Reshaping a minibinder against a Fagales dirigent protein

The starting design was a 73-residue minibinder of four helices, lying against the strands and loops of a dirigent protein from Fagales. Every structure and binding verdict here was computed, not measured.

Target: MATNLVPKRLKNLFLVLVLANITYLAKATEPKKATLSLYFHDAPDRCDSNVKVIPVTRIAGKAWNVPKTGTVIVTEDLITKNSGQNSAEVGRAKGMYVTAGSNGLDSQVSISIEFTDEEYKGSTIEIQGISNQFMPDAEVSVVGGTGKFRFARGYATFATHHLDIPNRYAIIRCDITVQLHCC

Starting binder: GEDEEDEKVLEKYAKIVEEYKKLVKELEKKGKGLSKEEKKKLRKKIKELVKKYNLGFLAFFVDIVEEYIERRR

Modelled complex:
């Protein structure tokens, strides 16, 4: 009688301790989540930002004159913390947008964010996905990163914050949500 | 063919650029002195247009769209 009672109590206590440790370890290893709100400054032929339009699929002897399938926009955008022109630089967005849909509106986004701010200097976030020019709520993927963003996964959205057509200048707000895998 | 499809894409962008410029021009000129509420309504329309069509992309080829607008007249 006593031996059955003692093993049963020890078995139950051991199981509770094992389950509590498993739960604690699972919680302690949950991936960290980070959100970033960044402002991209799109300005063709300016010192702080460079945007070049490259038509890959043009008809011989005809000037390129539409944003259609095969249009490549190569970009290097200044990224700031706030939308103001005197806002602190946090990095550079480098890459391309490729018009890839038959409707002329879908762009494949391939952008690397290179950080230069104190918190993330030397790290990158890699963004890839389809963005429709007339559906700004669509998400693109964060497919990875380097440095502090190694193994990161997540998503981003792009929305026009400010547009100055006469001066060929736009500010794009990029909101990024990433899941980090430790330091 | 291809020219007709190009013009359809350009016409879509042209209508958006024309609407944007009309709203901005109306806000700036204020020939009869718009009320505070009327200005607020116009600024909201402009902001909604910019957001709805994600117009930041247009800044890269606005010259092409404006040339098309002039040519079709």
């Amino acid at each position: 009688m006593a031996t059955n009672l003692v093993p049963k109590r020890l078995k139950n206590l051991f199981l509770v301790l094992v389950l509590a440790n498993i739960t604690y370890l699972a919680k302690a290893t949950e991936p960290k989540k980070a959100t970033l709100s960044l402002y991209f400054h799109d300005a063709p032929d300016r010192c702080d930002s460079n945007v070049k339009v490259i038509p890959v699929t043009r008809i011989a002897g005809k000037a390129w004159n539409v944003p259609k399938t095969g249009t490549v926009i190569v970009t290097e955008d200044l990224i700031t913390k706030n939308s103001g022109q005197n806002s602190a630089e946090v990095g550079r967005a480098k890459g391309m947008y490729v018009t890839a849909g038959s409707n002329g509106l879908d762009s494949q986004v391939s952008i690397s964010i290179e950080f230069t701010d104190e918190e993330y200097k030397g790290s990158t976030i890699e963004i890839q996905g389809i963005s429709n020019q007339f559906m700004p709520d669509a998400e693109v993927s964060v497919v990875g990163g380097t440095g502090k963003f190694r193994f990161a996964r997540g998503y981003a959205t792009f929305a026009t914050h400010h547009l100055d057509i006469p001066n060929r200048y736009a500010i794009i707000r990029c909101d990024i949500t990433v899941q980090l895998h430790c330091c | 063919g291809e020219d007709e499809e190009d013009e359809k894409v350009l016409e879509k962008y042209a209508k958006i650029v024309e609407e944007y410029k009309k709203l901005v021009k109306e806000l700036e000129k204020k020939g009869k002195g718009l009320s505070k509420e009327e200005k607020k309504k116009l600024r909201k329309k402009i902001k909604e247009l910019v957001k709805k069509y994600n117009l930041g992309f247009l800044a890269f080829f606005v010259d092409i769209v404006e040339e098309y607008i002039e040519r079709r007249r």

The binder's first helix ran past target V66, P67 and F134 toward I165. Binder residues 54 to 56 hydrogen-bonded to target T160, F57 and F60 in the short third helix met target I73, and D63 in the fourth paired with target R168.

The first step made D6→L, K12→I and Y20→F in the first helix. D6 had formed a salt bridge with target K68, K12 had touched target F134, and Y20 had hydrogen-bonded to the backbone of target L163. With these mutations, the binder likely ranked below the start, which remained the working design. No reliable pose emerged, so the loss of the charge pair and the hydroxyl is only a possible explanation.

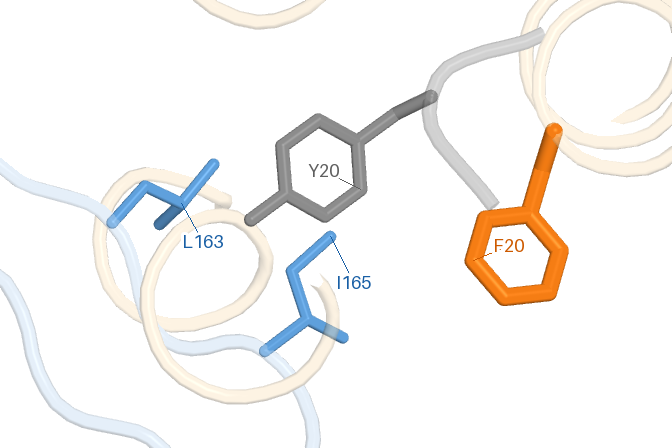
Y20→F beside target L163 and I165, with the variant laid onto the earlier pose, the old side chain gray, the new one orange and target residues blue. Dashes in these pictures mark polar contacts in a single prediction; the text counts only contacts that most of the models share.

Next came A59→V in the third helix and I64→A in the fourth. A59 had touched target R168, and I64 had rested on target W64 and N65. The pair rendered the binder far more potent in prediction, and both were kept. V59 reached target P44 and Y169 as well, while A64 retained only N65. Valine plausibly filled space that alanine had left empty, though trimming residue 64 may also have helped.

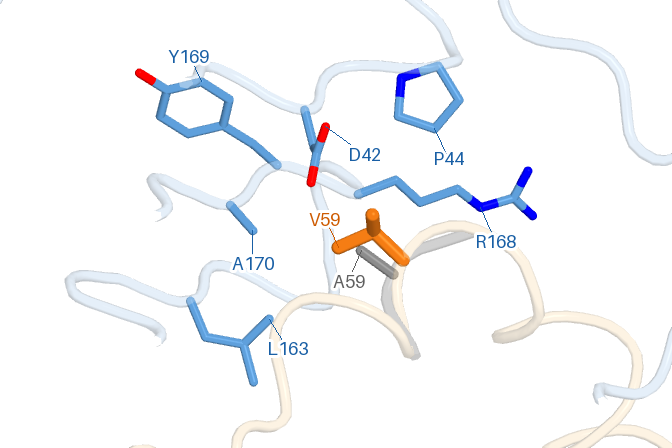
A59→V among target P44, R168 and Y169.

Consider V50→I and V59→I, which followed. V50, in the second helix, had lain against target T160 and L163, and V59 against target P44, R168 and Y169. Predicted affinity was essentially unchanged, so neither was kept. I50 found no new partners, while I59 added target D42 and A170, and binder N54 lost target P136. More contact did not by itself bring a gain.

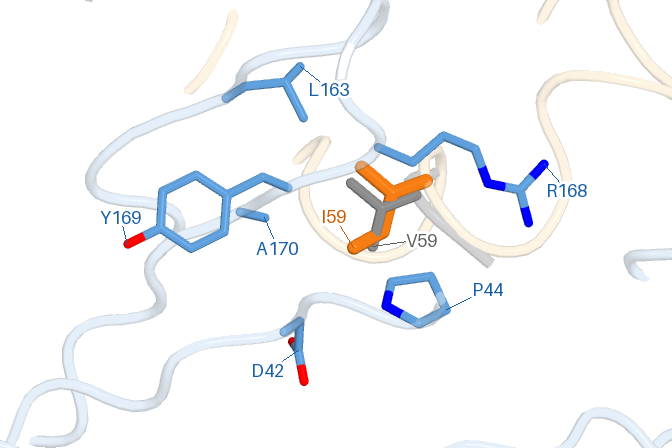
V59→I among target D42, P44, R168, Y169 and A170.

V59→I was tried again at the same site, now with G1→S and K21→Y, whose old residues had no steady hold on the target. Once these were introduced, the binder was modelled as tighter and became the working design. S1 stayed free, Y21 settled on target I165 and P166, I59 again reached D42 and A170, and binder E66 paired with target R168. Since I59 had brought no gain in the previous combination, the new ring on that nonpolar patch is an attractive explanation, though unproven.

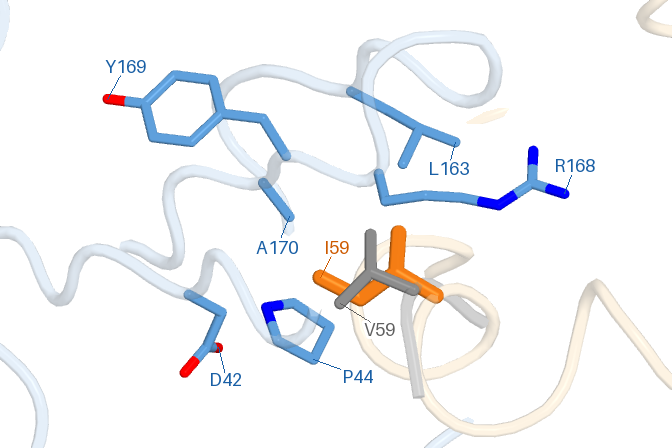
V59→I beside target D42, P44, R168, Y169 and A170.

The next step combined I16→V, F60→H and F61→H. I16 by then had no steady contact, F60 sat among target D42, P44, V51 and I73, and loop residue F61 touched target V66, P67, T71 and I73. With these mutations, the binder likely ranked above the working design, and all were carried forward. V16 touched target F134, both histidines hydrogen-bonded to target N65, and H60 kept its neighbors while adding a hydrogen bond to D42. A polar ring probably suits that carboxylate better than phenylalanine does.

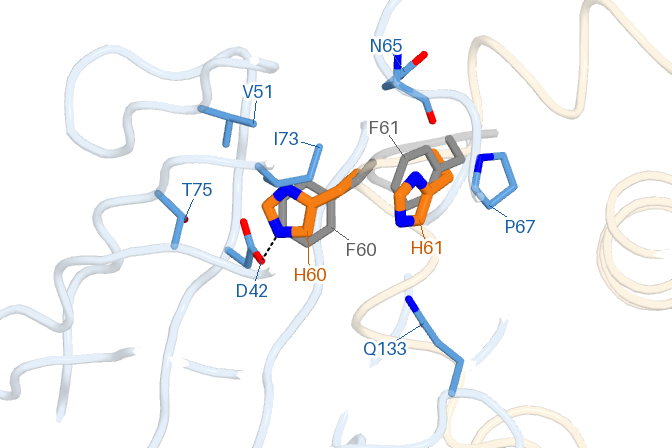
F60→H and F61→H near target D42, V51, N65, P67 and I73.

L55→A and H61→F followed. L55, in the loop before the third helix, had touched target L163 and bonded through its backbone to target T160; H61 had bonded to target N65 and lain on P67. The mutations rendered the binder more potent in the model, and both were adopted. A55 met target F134, binder N54 gained a backbone hydrogen bond to that residue, and F61 rested on N65 and P67. The smaller side chain may have let the loop reseat, and the hydrogen bond from residue 61 seemed dispensable.

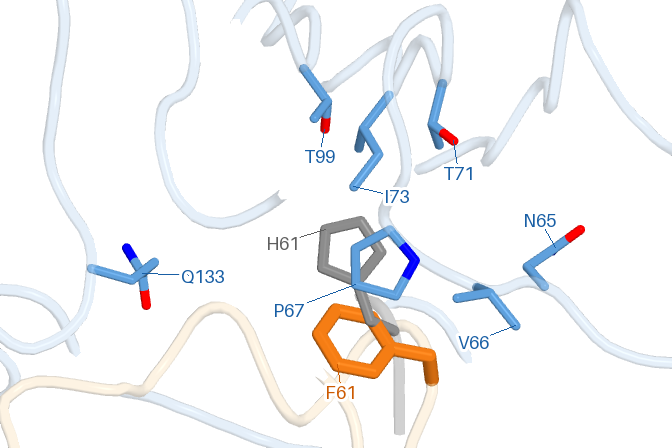
H61→F beside target N65, V66 and P67.

Then consider Y13→L, K47→A and I59→T. Y13 had covered target P67, L105 and F134, K47 had no steady contact, and I59 filled the site between target D42, P44 and residues 168 to 170. Predicted affinity fell, and the working design stood. A47 remained free, L13 no longer reached L105, and T59 let go of D42 and P44. Smaller side chains probably left both sites underfilled.

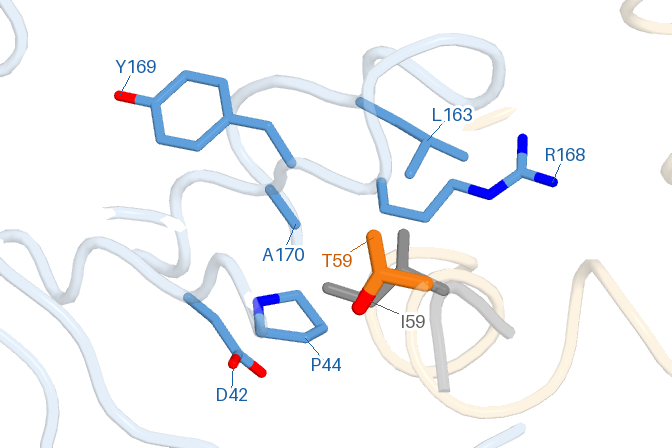
I59→T among target D42, P44, R168, Y169 and A170.

The next mutations were V9→I, Y21→F and F57→Y. V9 had touched target P67 and G104, Y21 target I165 and P166, and F57 target I73, Y97 and Q133. Once they were in, the binder was predicted to be neither tighter nor weaker, and they were set aside. I9 spread to target V66, K68 and N103, F21 kept both partners, and Y57 hydrogen-bonded to target T99 but left Y97. These sites appeared to tolerate conservative swaps.

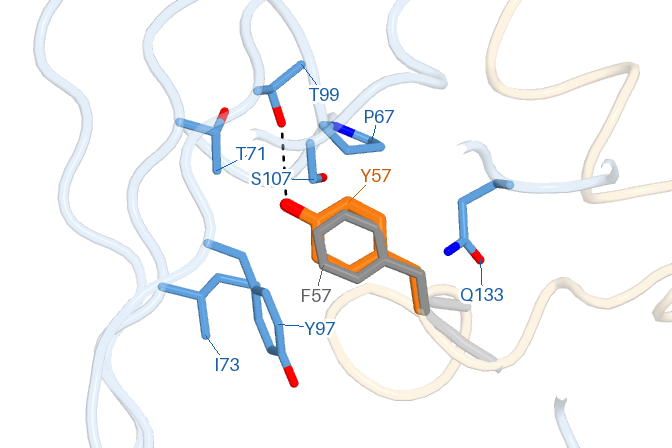
F57→Y near target P67, I73, Y97, T99 and Q133.

V9→T and K12→Y came next, replacing the valine on target P67 and G104 and the lysine lying across target L105 and F134. With this pair, the binder likely ranked below the working design, and neither was retained. T9 kept the same neighbors, but Y12 held only L105, and binder N54 and F57 lost hydrogen bonds to the target's 133 to 135 loop. The ring may have disturbed that loop's fit, or threonine may have been too polar against proline.

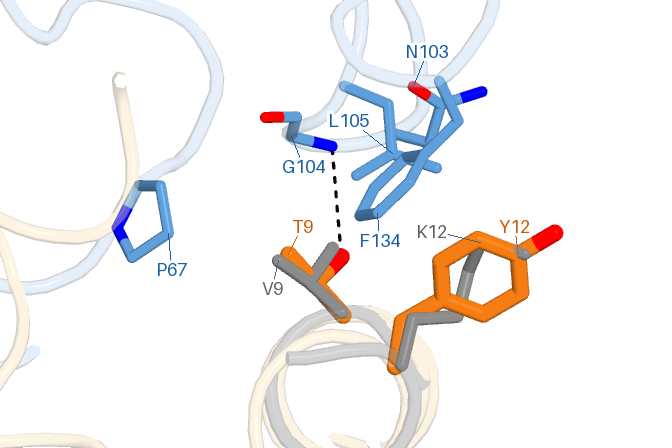
V9→T and K12→Y near target P67, G104, L105 and F134.

Another step made V9→S, Y20→L and F61→I. V9 and F61 had both leaned on target P67, while Y20 bonded to the backbone of target L163 and covered I165 and P166. The combination rendered the binder far less potent in prediction and was discarded. There was no dependable pose to inspect. Both variants lacking Y20 ended that way, which hints that its hydroxyl matters, but each carried other mutations.

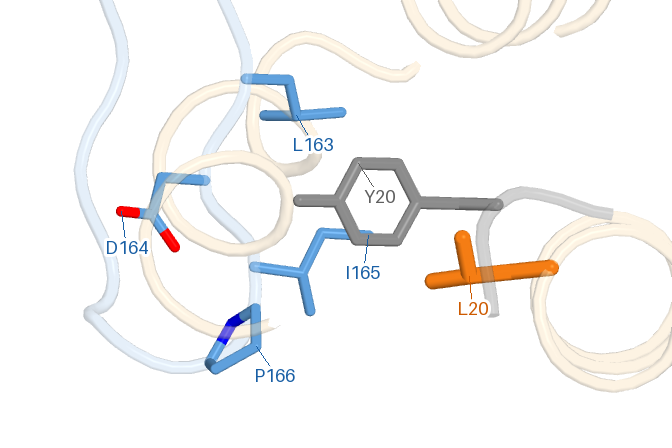
Y20→L beside target L163, I165 and P166, with the variant laid onto the earlier pose.

Now consider Y13→F, N54→H and F57→L. Y13 had lain on target P67, L105 and F134, N54 had hydrogen-bonded to target F134, M135, F158 and T160, and F57 had touched target I73, Y97 and Q133. Computed affinity dropped, leaving the working design in place. F13 kept its partners. H54 gained a bond to target S131 but lost those to M135 and F158, and L57 fell short of I73. Asparagine's compact amide probably matches those backbone groups better, and leucine may be too small for its site.

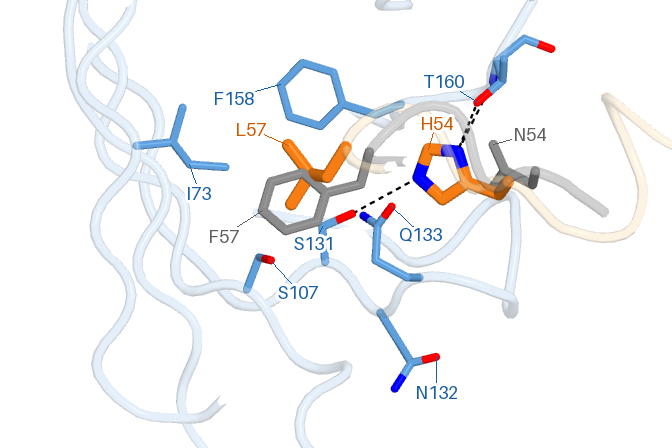
N54→H and F57→L near target I73, S131, Q133, F158 and T160.

V50→G was then paired with F61→I. V50 had rested on target T160, H162 and L163, and F61 on target N65 and P67. Once these were introduced, the binder was modelled as far weaker, and both were dropped. G50 made no steady contact, I61 turned up against target F134, and binder Y20 lost L163. The binder had apparently shifted, perhaps because supports on both sides of the third helix changed together.

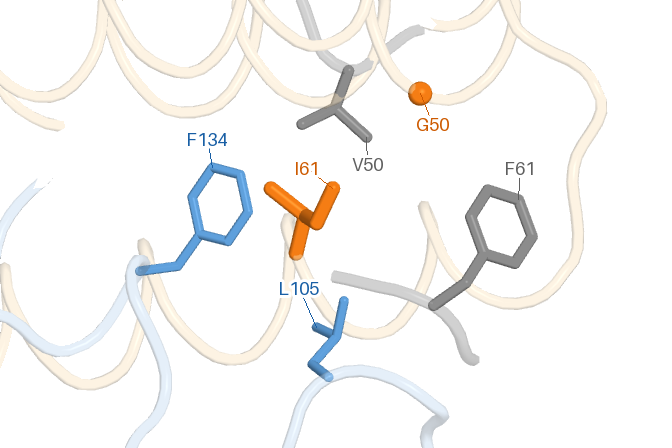
F61→I and V50→G, with target L105 and F134 drawn and the old binder laid onto the new pose.

E5→Y and Y21→E altered opposite ends of the first helix. E5 had only grazed target S102, whereas Y21 covered target I165 and P166. With these mutations, the binder likely ranked alongside the working design, which stayed. Y5 hydrogen-bonded to the target backbone from G101 to G104, but E21 held nothing steadily, and binder E66 lost its salt bridge to target R168. A gain at one end may have offset a loss at the other.

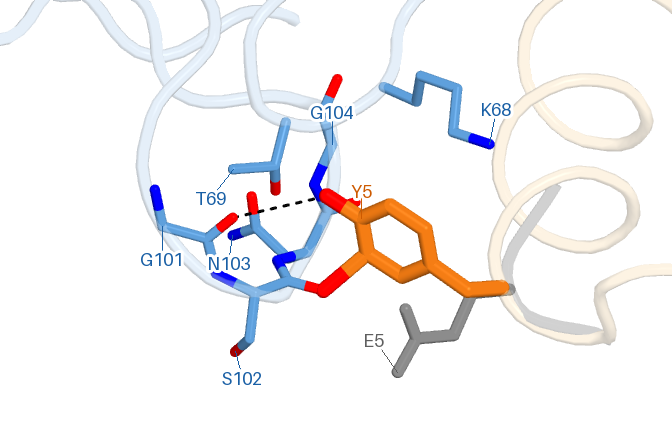
E5→Y beside target G101, S102, N103 and G104.

Next were K12→Y, G56→T and I59→W. K12 had touched target L105 and F134, G56 had bonded through its backbone to target T160, and I59 had sat between target P44 and Y169. These rendered the binder far less potent in the model, and none was kept. Y12 retained both partners, T56 added a bond to T160 and touched target I172, and W59 bonded to target D42 but left Y169 and A170. Binder V16 and Y53 both lost F134, suggesting that the added bulk pushed the surfaces out of register.

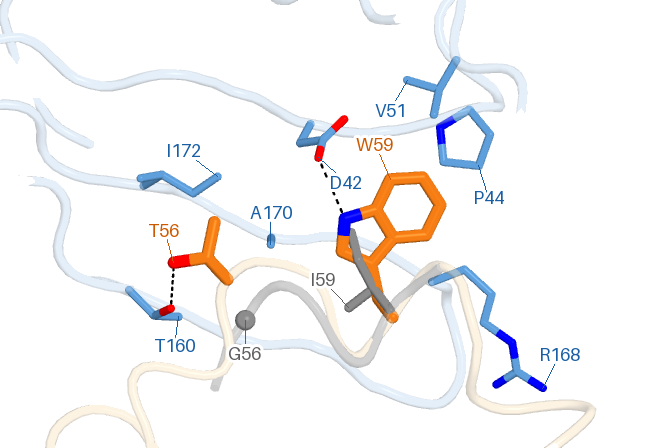
I59→W and G56→T near target D42, P44, V51, T160, R168 and I172.

Consider also D6→M and A64→G. D6 had formed a salt bridge with target K68, and A64 by then only brushed target W64 and N65. Predicted affinity barely moved, so the working design was retained. M6 lay against target V66 and K68, while G64 stayed marginal. Nonpolar contact may have compensated for the lost charge pair.

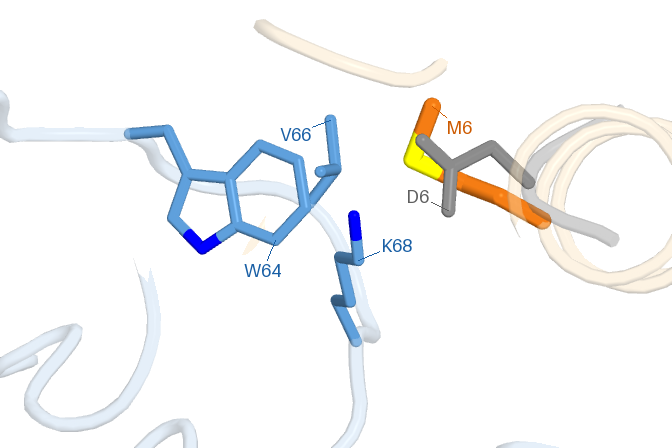
D6→M near target W64, V66 and K68.

The best design was therefore the one reached with L55→A and H61→F. It carried G1→S, I16→V, K21→Y, L55→A, A59→I, F60→H and I64→A, had a confidently modelled interface, and was predicted to bind far better than the start.

Final binder: SEDEEDEKVLEKYAKVVEEYYKLVKELEKKGKGLSKEEKKKLRKKIKELVKKYNAGFLIHFVDAVEEYIERRR

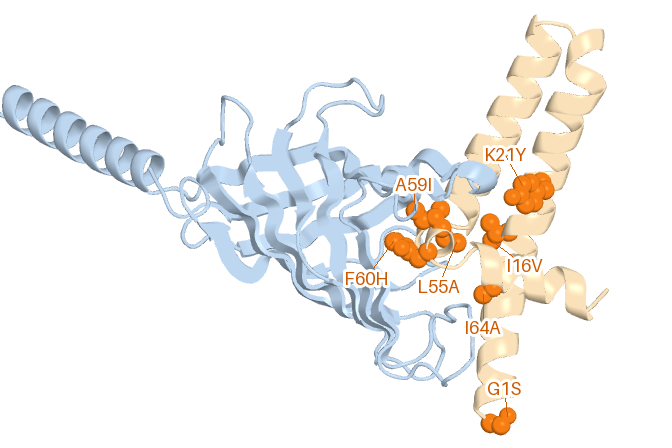
The whole final complex, with the target pale blue, the binder pale orange and side chains differing from the start as orange spheres.

Although no mutation was tested alone, the predictions favor a binder anchored by residues 54 to 61. That means asparagine at 54 and small residues at 55 and 56 near target F134 and T160, an aromatic ring at 57 against target I73, valine or isoleucine at 59 between target P44 and Y169, histidine at 60 beside target D42, and phenylalanine at 61 on target P67. Around this core, they favor Y13 on target F134, Y20 bonded to target L163, a ring at 21 on target I165 and P166, branched nonpolar residues at 9 and 50, and acidic residues facing target R168. Positions 6 and 64 looked more forgiving. The changes to avoid, judging from the combinations that fared worse, are replacing Y20, stripping the side chain at 50, putting isoleucine at 61, and adding bulk at 12, 54 or 56 or tryptophan at 59.